# Minibinder design against a Streptomyces LexA repressor DNA-binding domain-containing protein

Target sequence: MIRLKARGLLILESISSYIAVHGTGPTVREIGVMAGLSSTSSVVYQLAQLEAGGLLVRGTRSWSSVELTGSARRRLAAAQSATATQTPSG

Starting minibinder: MDPRFRRRLLRILREMFAFAERLAASGSRRGRRAAAILRRAVEQLEALPEGEEPDEEFDDLLTEAFAAFSEATKGMGVAEKFEAELLAPLPQ

The predicted pose of the binder on its target:
Amino acid sequence: MIRLKARGLLILESISSYIAVHGTGPTVREIGVMAGLSSTSSVVYQLAQLEAGGLLVRGTRSWSSVELTGSARRRLAAAQSATATQTPSG
Amino acid sequence: MDPRFRRRLLRILREMFAFAERLAASGSRRGRRAAAILRRAVEQLEALPEGEEPDEEFDDLLTEAFAAFSEATKGMGVAEKFEAELLAPLPQ
């Protein structure tokens, strides 16, 4: 099982949210902004690792076609459940 | 880590290291820094058993190595070449 680190989880969450709002995947640059990575090479490494690990798939070479796999969605849902058990404000 | 991706990443890091070493040999301080970080990254990846996931320390090291390489090669198009290689479909 692939260990999903904090940066990888943030990238998955960012892509999922972006698709939910826009209907397509974000660009590499947009992912960098959302994940706090200033180097496109660092973003590319993270995306390639997630894709190789079976958490992301693309229909084309463009990241606009990116989708989370079922495994990625389950991991994201589990992480969101864990966050929801934190003490809420207000 | 997927063994095919590991093999590709190792090849790419070694090529980046060789390029950074040539910059360092020509007097580039940024080339020397990039080469030092890339050497550590290559060594750590070589030590990672096939099928095992790298830890966050390794991911941070790679992030630093890629940033240093991009800075050392700014305007040369080399970082972009290696980015494209990282995203290529994995061979069977």

All structures and effects on binding were predicted from computer models, and none was measured.

## Helices 3 and 4 and the target's T40–A52 helix

Trial 1 applied E53K+F66L+S70N+L87T, and predicted binding fell sharply. In the starting binder, F66 lay against target S41 and Y45, and L87 against target V44, A48 and W63. The variant could not be placed reliably on the target. Shrinking these hydrophobic side chains may have hurt, but no mutation was isolated. The starting sequence remained the working design.

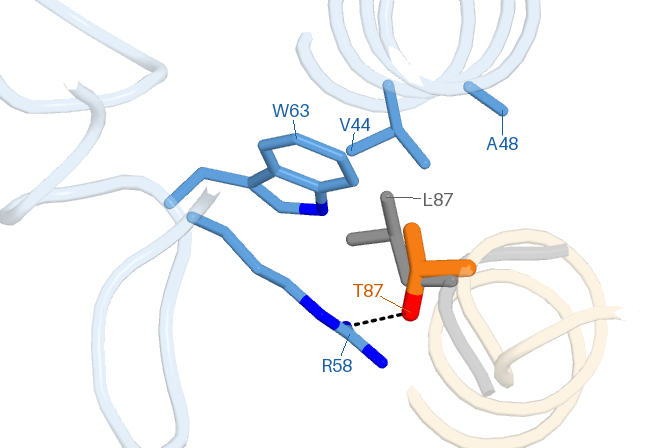
Binder L87T near target V44, A48, R58 and W63, with the old side chain gray, the new one orange and target residues blue. These views use one predicted model apiece and draw its polar contacts as dashes; the text goes by what most predictions agree on, which may be fewer bonds.

Trial 2 compared F5I+E53K+E83S+L87V with the working design, and the working design was by far the better predicted binder. Binder F5 had covered target Y45, A48, Q49 and A52, while binder E83 and L87 both met target V44. Smaller residues might not reach this surface, though the variant's binding mode was too uncertain to tell.

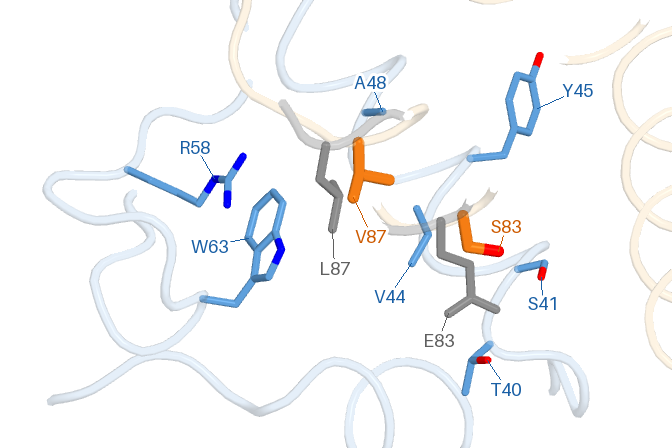
Binder E83S+L87V, overlaid on the working design's pose, near target T40, S41, V44 and A48.

In trial 3, E53L+E56L+A79H+L86W was expected to make binding much weaker. Binder E53, E56 and L86 had touched target I2, K5 and V44, respectively. No dependable complex emerged, so lost negative charge near target K5 and crowding by tryptophan were only possible causes.

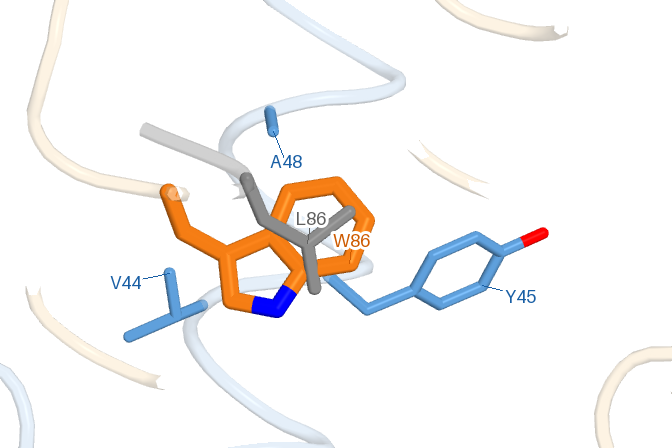
Binder L86W near target V44, Y45 and A48.

With D59L+D60E+F66T+E83M in trial 4, computed binding dropped steeply. Binder D59 had formed a salt bridge with target K5 and a hydrogen bond with target Y45, neither of which a leucine side chain can make. Binder D60 had paired with target R7, and binder F66 and E83 had met target S41. The new contacts were unresolved, and the mutations' effects could not be separated.

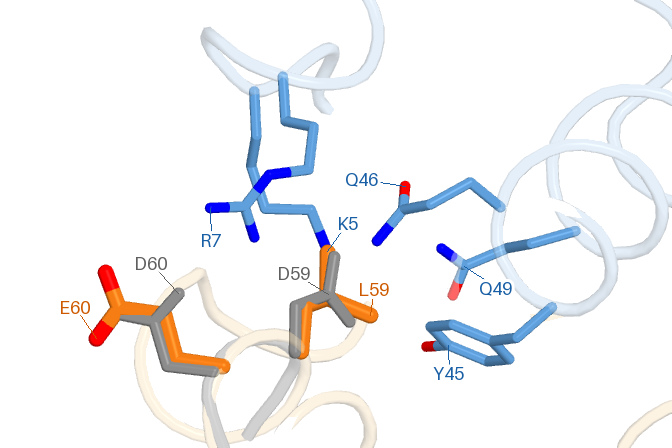
Binder D59L+D60E, overlaid on the working design's pose, near target K5, R7, Y45 and Q46.

Between E83K, in trial 5, and the working design, the prediction favored the working design. Binder E83 had accepted hydrogen bonds from target T40 and S41. Lysine's positive charge may suit the start of this target helix poorly, since backbone NH groups are exposed there, but the model gave no trustworthy placement.

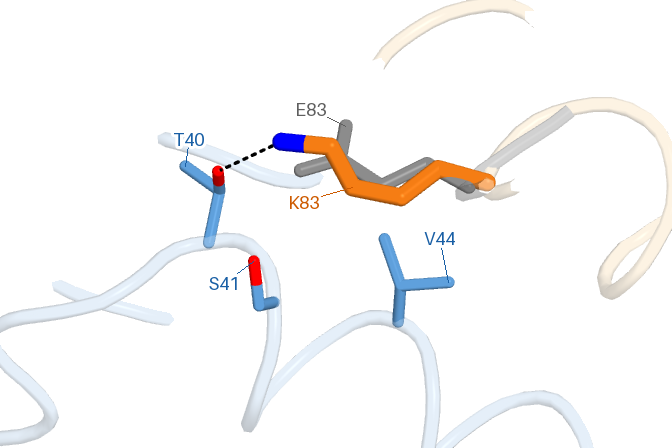
Binder E83K near target T40, S41 and V44.

In trial 6, S26K+E56D+T63S+S70E was expected to leave binding about the same, and it was not kept. Binder E70 hydrogen-bonded to target S39 and S41, which serine had only grazed, and binder S63 bonded to target S42. However, binder D56 hardly reached target K5, and binder D60 lost its salt bridge to target R7. Gains and losses may have cancelled.

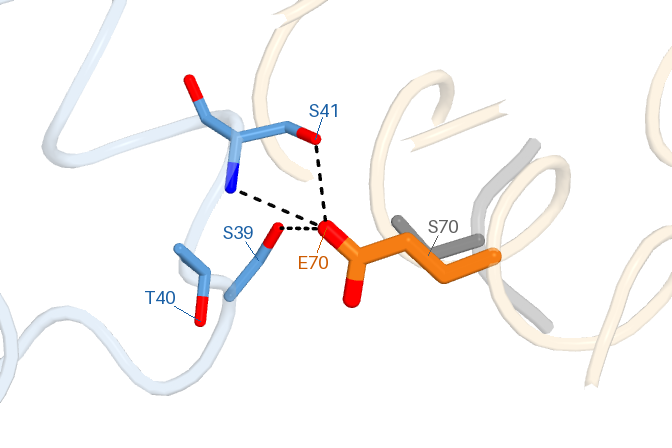
Binder S70E near target S39, T40 and S41.

When trial 7 applied P54E+L62F+E83H+P89W, predicted binding went down. The backbone of binder P54 had hydrogen-bonded to target R3 and K5, and binder L62 had rested on target Y45. A looser loop or bulkier side chains could have interfered, but without a reliable complex the cause stayed open.

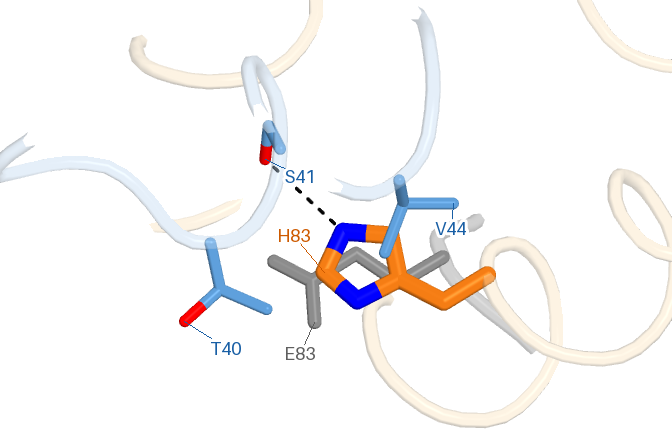
Binder E83H near target T40, S41 and V44.

Trial 8 compared E83M with the working design, and the variant, as the better predicted binder, replaced it. Methionine gave up the hydrogen bonds to target T40 and S41 but still lay against S41 and V44. Binder D59 switched its salt bridge from target K5 to R7, and binder D59 and T63 gained hydrogen bonds to target Q46. The benefit may have come from that rearrangement, or from setting a nonpolar side chain beside target V44. It also suggested that E83M alone did not explain trial 4.

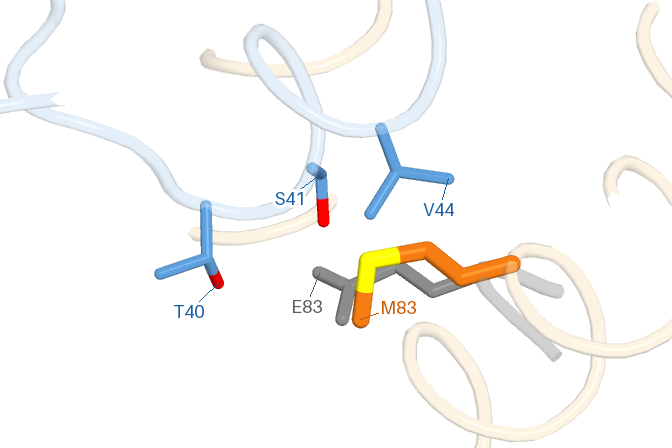
Binder E83M near target T40, S41 and V44.

## Contacts with target R7, Q46 and A52

In trial 9, there was reason to expect that D59I+T63Y+F66L+S70L would greatly weaken binding. Binder D59 had engaged target R7, Y45, Q46 and Q49, while binder T63 and S70 had hydrogen-bonded to target Q46 and S41, respectively. The largely hydrophobic replacements probably disrupted this polar network, although their positions were uncertain.

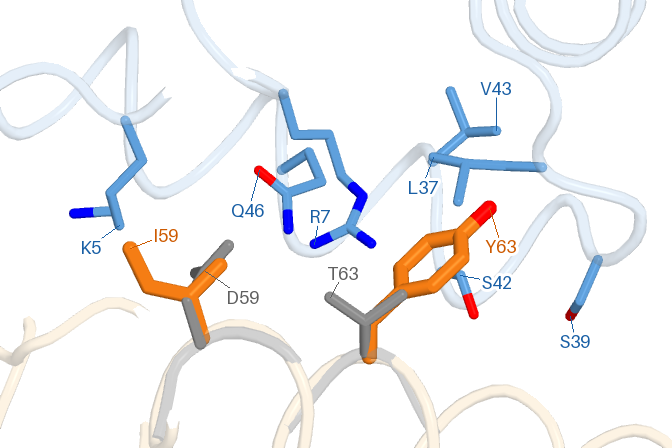
Binder T63Y+D59I, overlaid on the working design's pose, near target K5, R7, S42 and Q46.

With F5Y+D55E+D60H+L90F in trial 10, modelled binding fell a long way. Histidine removed the negative charge that binder D60 had offered target R7, and tyrosine added a hydroxyl to the ring that had met target A48, Q49 and A52. Either could have mattered, but no clear binding mode emerged.

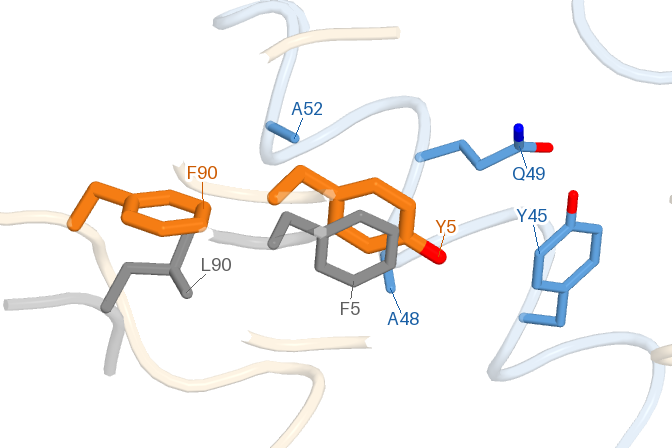
Binder F5Y+L90F near target Y45, A48, Q49 and A52.

## Binder position 83 and target S41

Between I37T+E43R+T63S+M83E, in trial 11, and the working design, the working design was predicted to bind better. Binder E83 recovered its hydrogen bonds to target T40 and S41, but binder S63 lacked threonine's bond to target Q46, and binder D59 and D60 lost their salt bridges to target R7. Those losses may have outweighed the gain. Binder positions 37 and 43 made no lasting target contact.

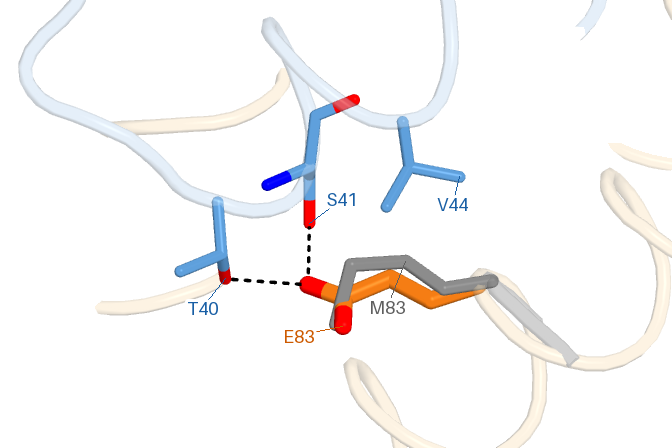
Binder M83E near target T40, S41 and V44.

In trial 12, M83D alone was expected to weaken binding. Aspartate added hydrogen bonds to target T40 and S41, yet binder D59 lost its pairing with target R7, and binder T63 its bonds to target S42 and Q46. As with glutamate, local bonds seemed to come at the expense of helix 3.

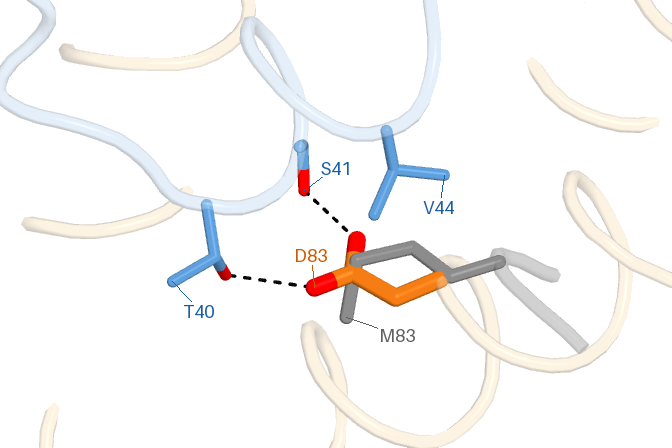
Binder M83D near target T40, S41 and V44.

When trial 13 applied F17L+L62I+S70D+M83D, predicted binding went up, and the variant became the working design. Binder D70 hydrogen-bonded to target S39, where serine had bonded to S41, and binder D83 now bonded to S41. Binder I62 kept leucine's contact with target Y45, binder L17 had no steady target partner, and the backbone of binder L87 gained a bond to target R58. This time the bonds lost in trial 12 survived. The accompanying mutations apparently offset or changed the effect of M83D, though none could be credited individually.

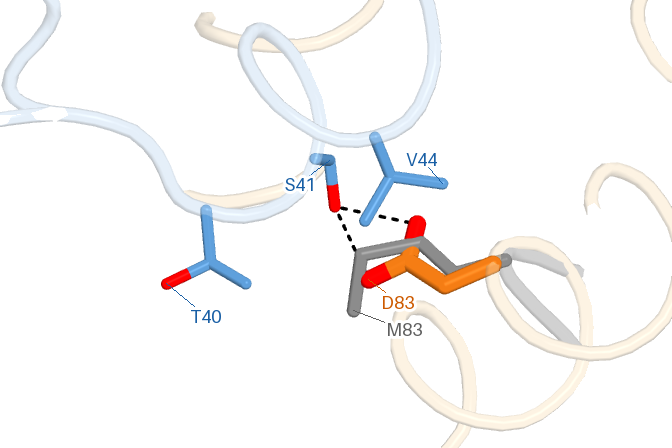
Binder M83D in trial 13, near target T40, S41 and V44.

## The binder's scaffold and the interface edges

Trial 14 compared S26G+L45F+F58L+M76S with the working design, and the variant was the better predicted binder and was carried forward. None of these binder positions consistently touched the target before or after, and binder F5 lost contact with target Y45. The contacts did not explain the gain.

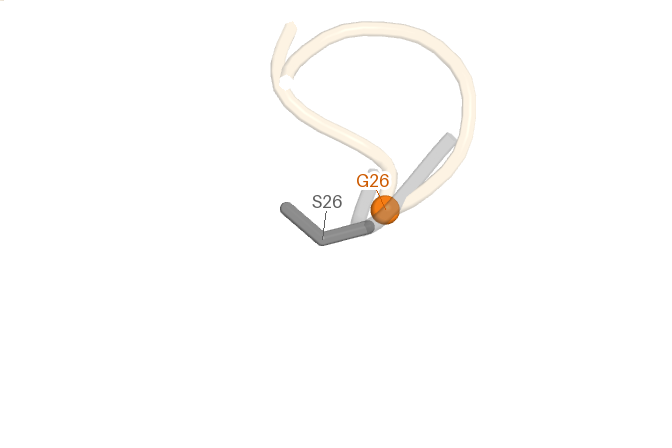
Binder S26G, with no target residue close enough to draw.

In trial 15, D2N was expected to make binding neither stronger nor weaker, and it was not adopted. Both side chains only brushed target A52, so the charge of this binder loop residue probably mattered little.

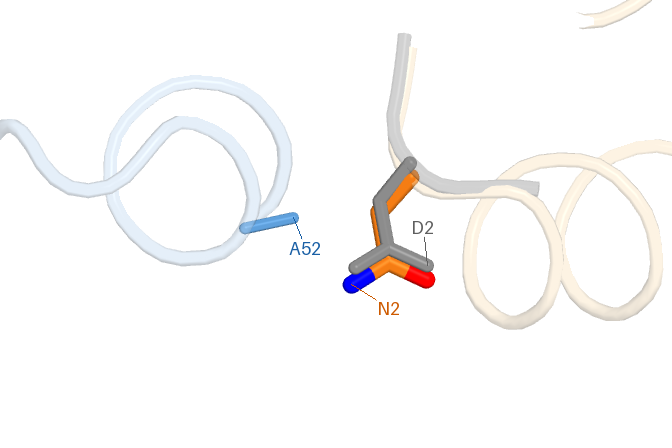
Binder D2N near target A52.

With D83N in trial 16, computed binding stayed about flat, and the working design kept D83. Asparagine preserved the hydrogen bond to target S41 and the packing against S41 and V44, while binder D70 gained bonds to target T40 and S41. A negative charge at binder position 83 thus appeared unnecessary.

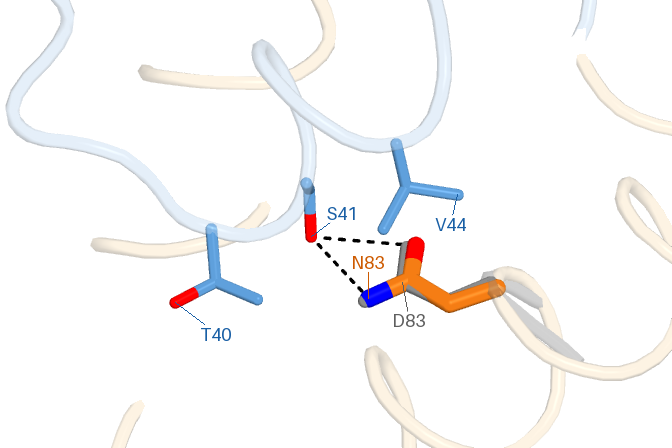
Binder D83N near target T40, S41 and V44.

## The interface centre around target V44–Q46

Between T63L, in trial 17, and the working design, the prediction strongly favored the working design. Leucine packed against target R7, S42, Y45 and Q46 but lost threonine's hydrogen bond to Q46. Bonds from binder E56 to target A6 and from binder A67 to target S42 also disappeared. A larger, nonpolar side chain probably fitted this polar site badly, despite touching more of it.

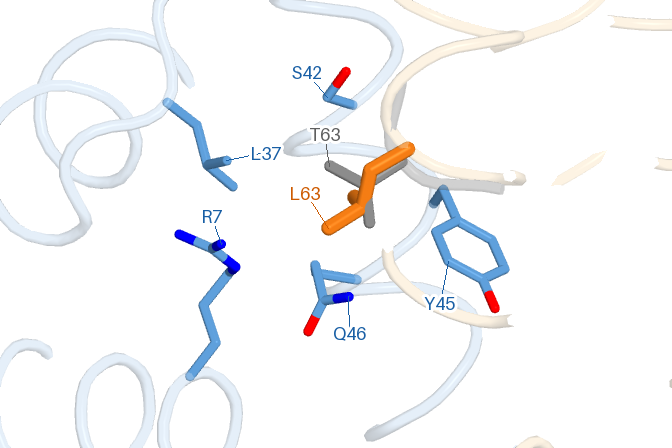
Binder T63L near target R7, S42, Y45 and Q46.

In trial 18, there was reason to expect that L87N would make binding much weaker. The backbone hydrogen bond to target R58 remained, but asparagine lost leucine's packing against target V44 and A48. That nonpolar patch appeared to need a hydrophobic partner.

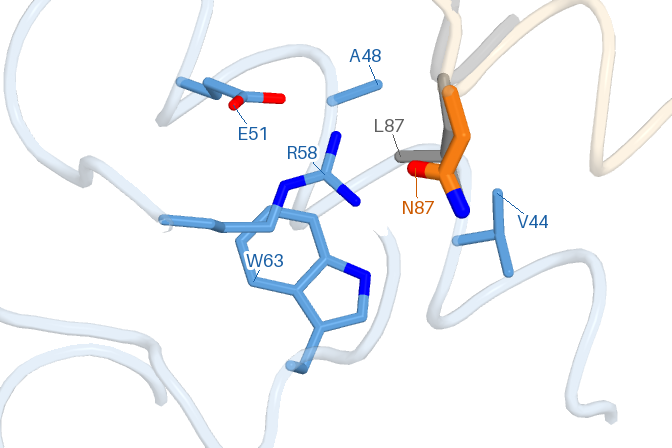
Binder L87N near target V44, A48, R58 and W63.

When trial 19 applied L9Y+D55S+D59S+D60N, predicted binding dropped sharply. Binder L9 had rested on target Y45, binder D59 had hydrogen-bonded to target Y45, Q46 and Q49, and binder D60 had paired with target R7. Removing the acids facing target K5 and R7 was a plausible cause, but the variant had no reliable placement and L9Y could have contributed.

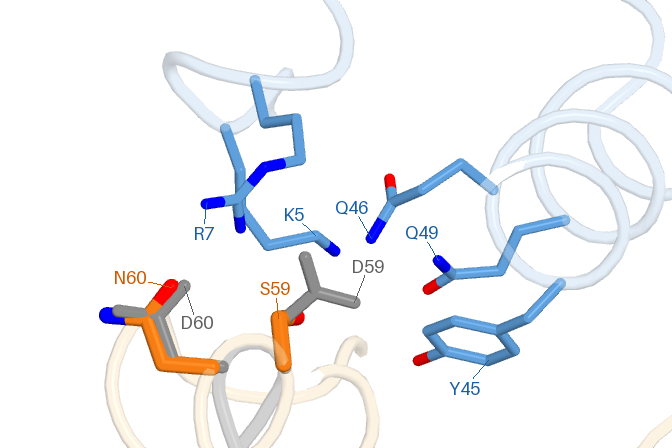
Binder D59S+D60N, overlaid on the working design's pose, near target K5, R7, Y45, Q46 and Q49.

## The whole interface

The best design came from trial 14 and was predicted to bind far better than the start, with a confidently modelled interface. Relative to the start, it carried F17L+S26G+L45F+F58L+L62I+S70D+M76S+E83D.

Final sequence: MDPRFRRRLLRILREMLAFAERLAAGGSRRGRRAAAILRRAVEQFEALPEGEEPDEELDDLITEAFAAFDEATKGSGVAEKFDAELLAPLPQ

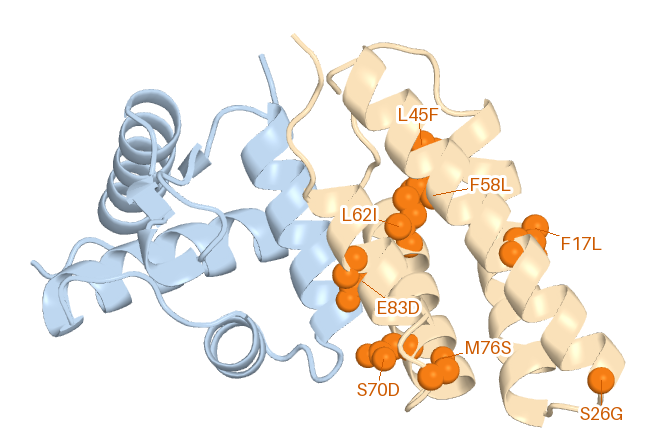
The final complex, with the target pale blue, the binder pale orange and side chains that differ from the start as orange spheres.

The predictions favored hydrophobic cover along the target helix: binder L86 and L87 over target V44 and A48, binder L9, I62 and F66 around target Y45, and binder F5 beside target A48 and A52. Of these, only L87 was tested alone.

Alongside that surface, they favored acidic binder residues at 53, 56, 59 and 60 facing target K5 and R7, and a small hydrogen-bonding residue, T63, facing target S42 and Q46. Support for the acids came from contacts and combined mutations. Binder D70 and D83 bonded to target S39 and S41, but position 83 depended on context: methionine was favored over either acid earlier, while aspartate and asparagine were about equal in the final design.

The clearest things to avoid, according to the predictions, were a bulky hydrophobic residue at binder position 63, a polar one at 87 and lysine at 83. Every combination that replaced binder D59, D60 or F66 was also predicted to bind far worse.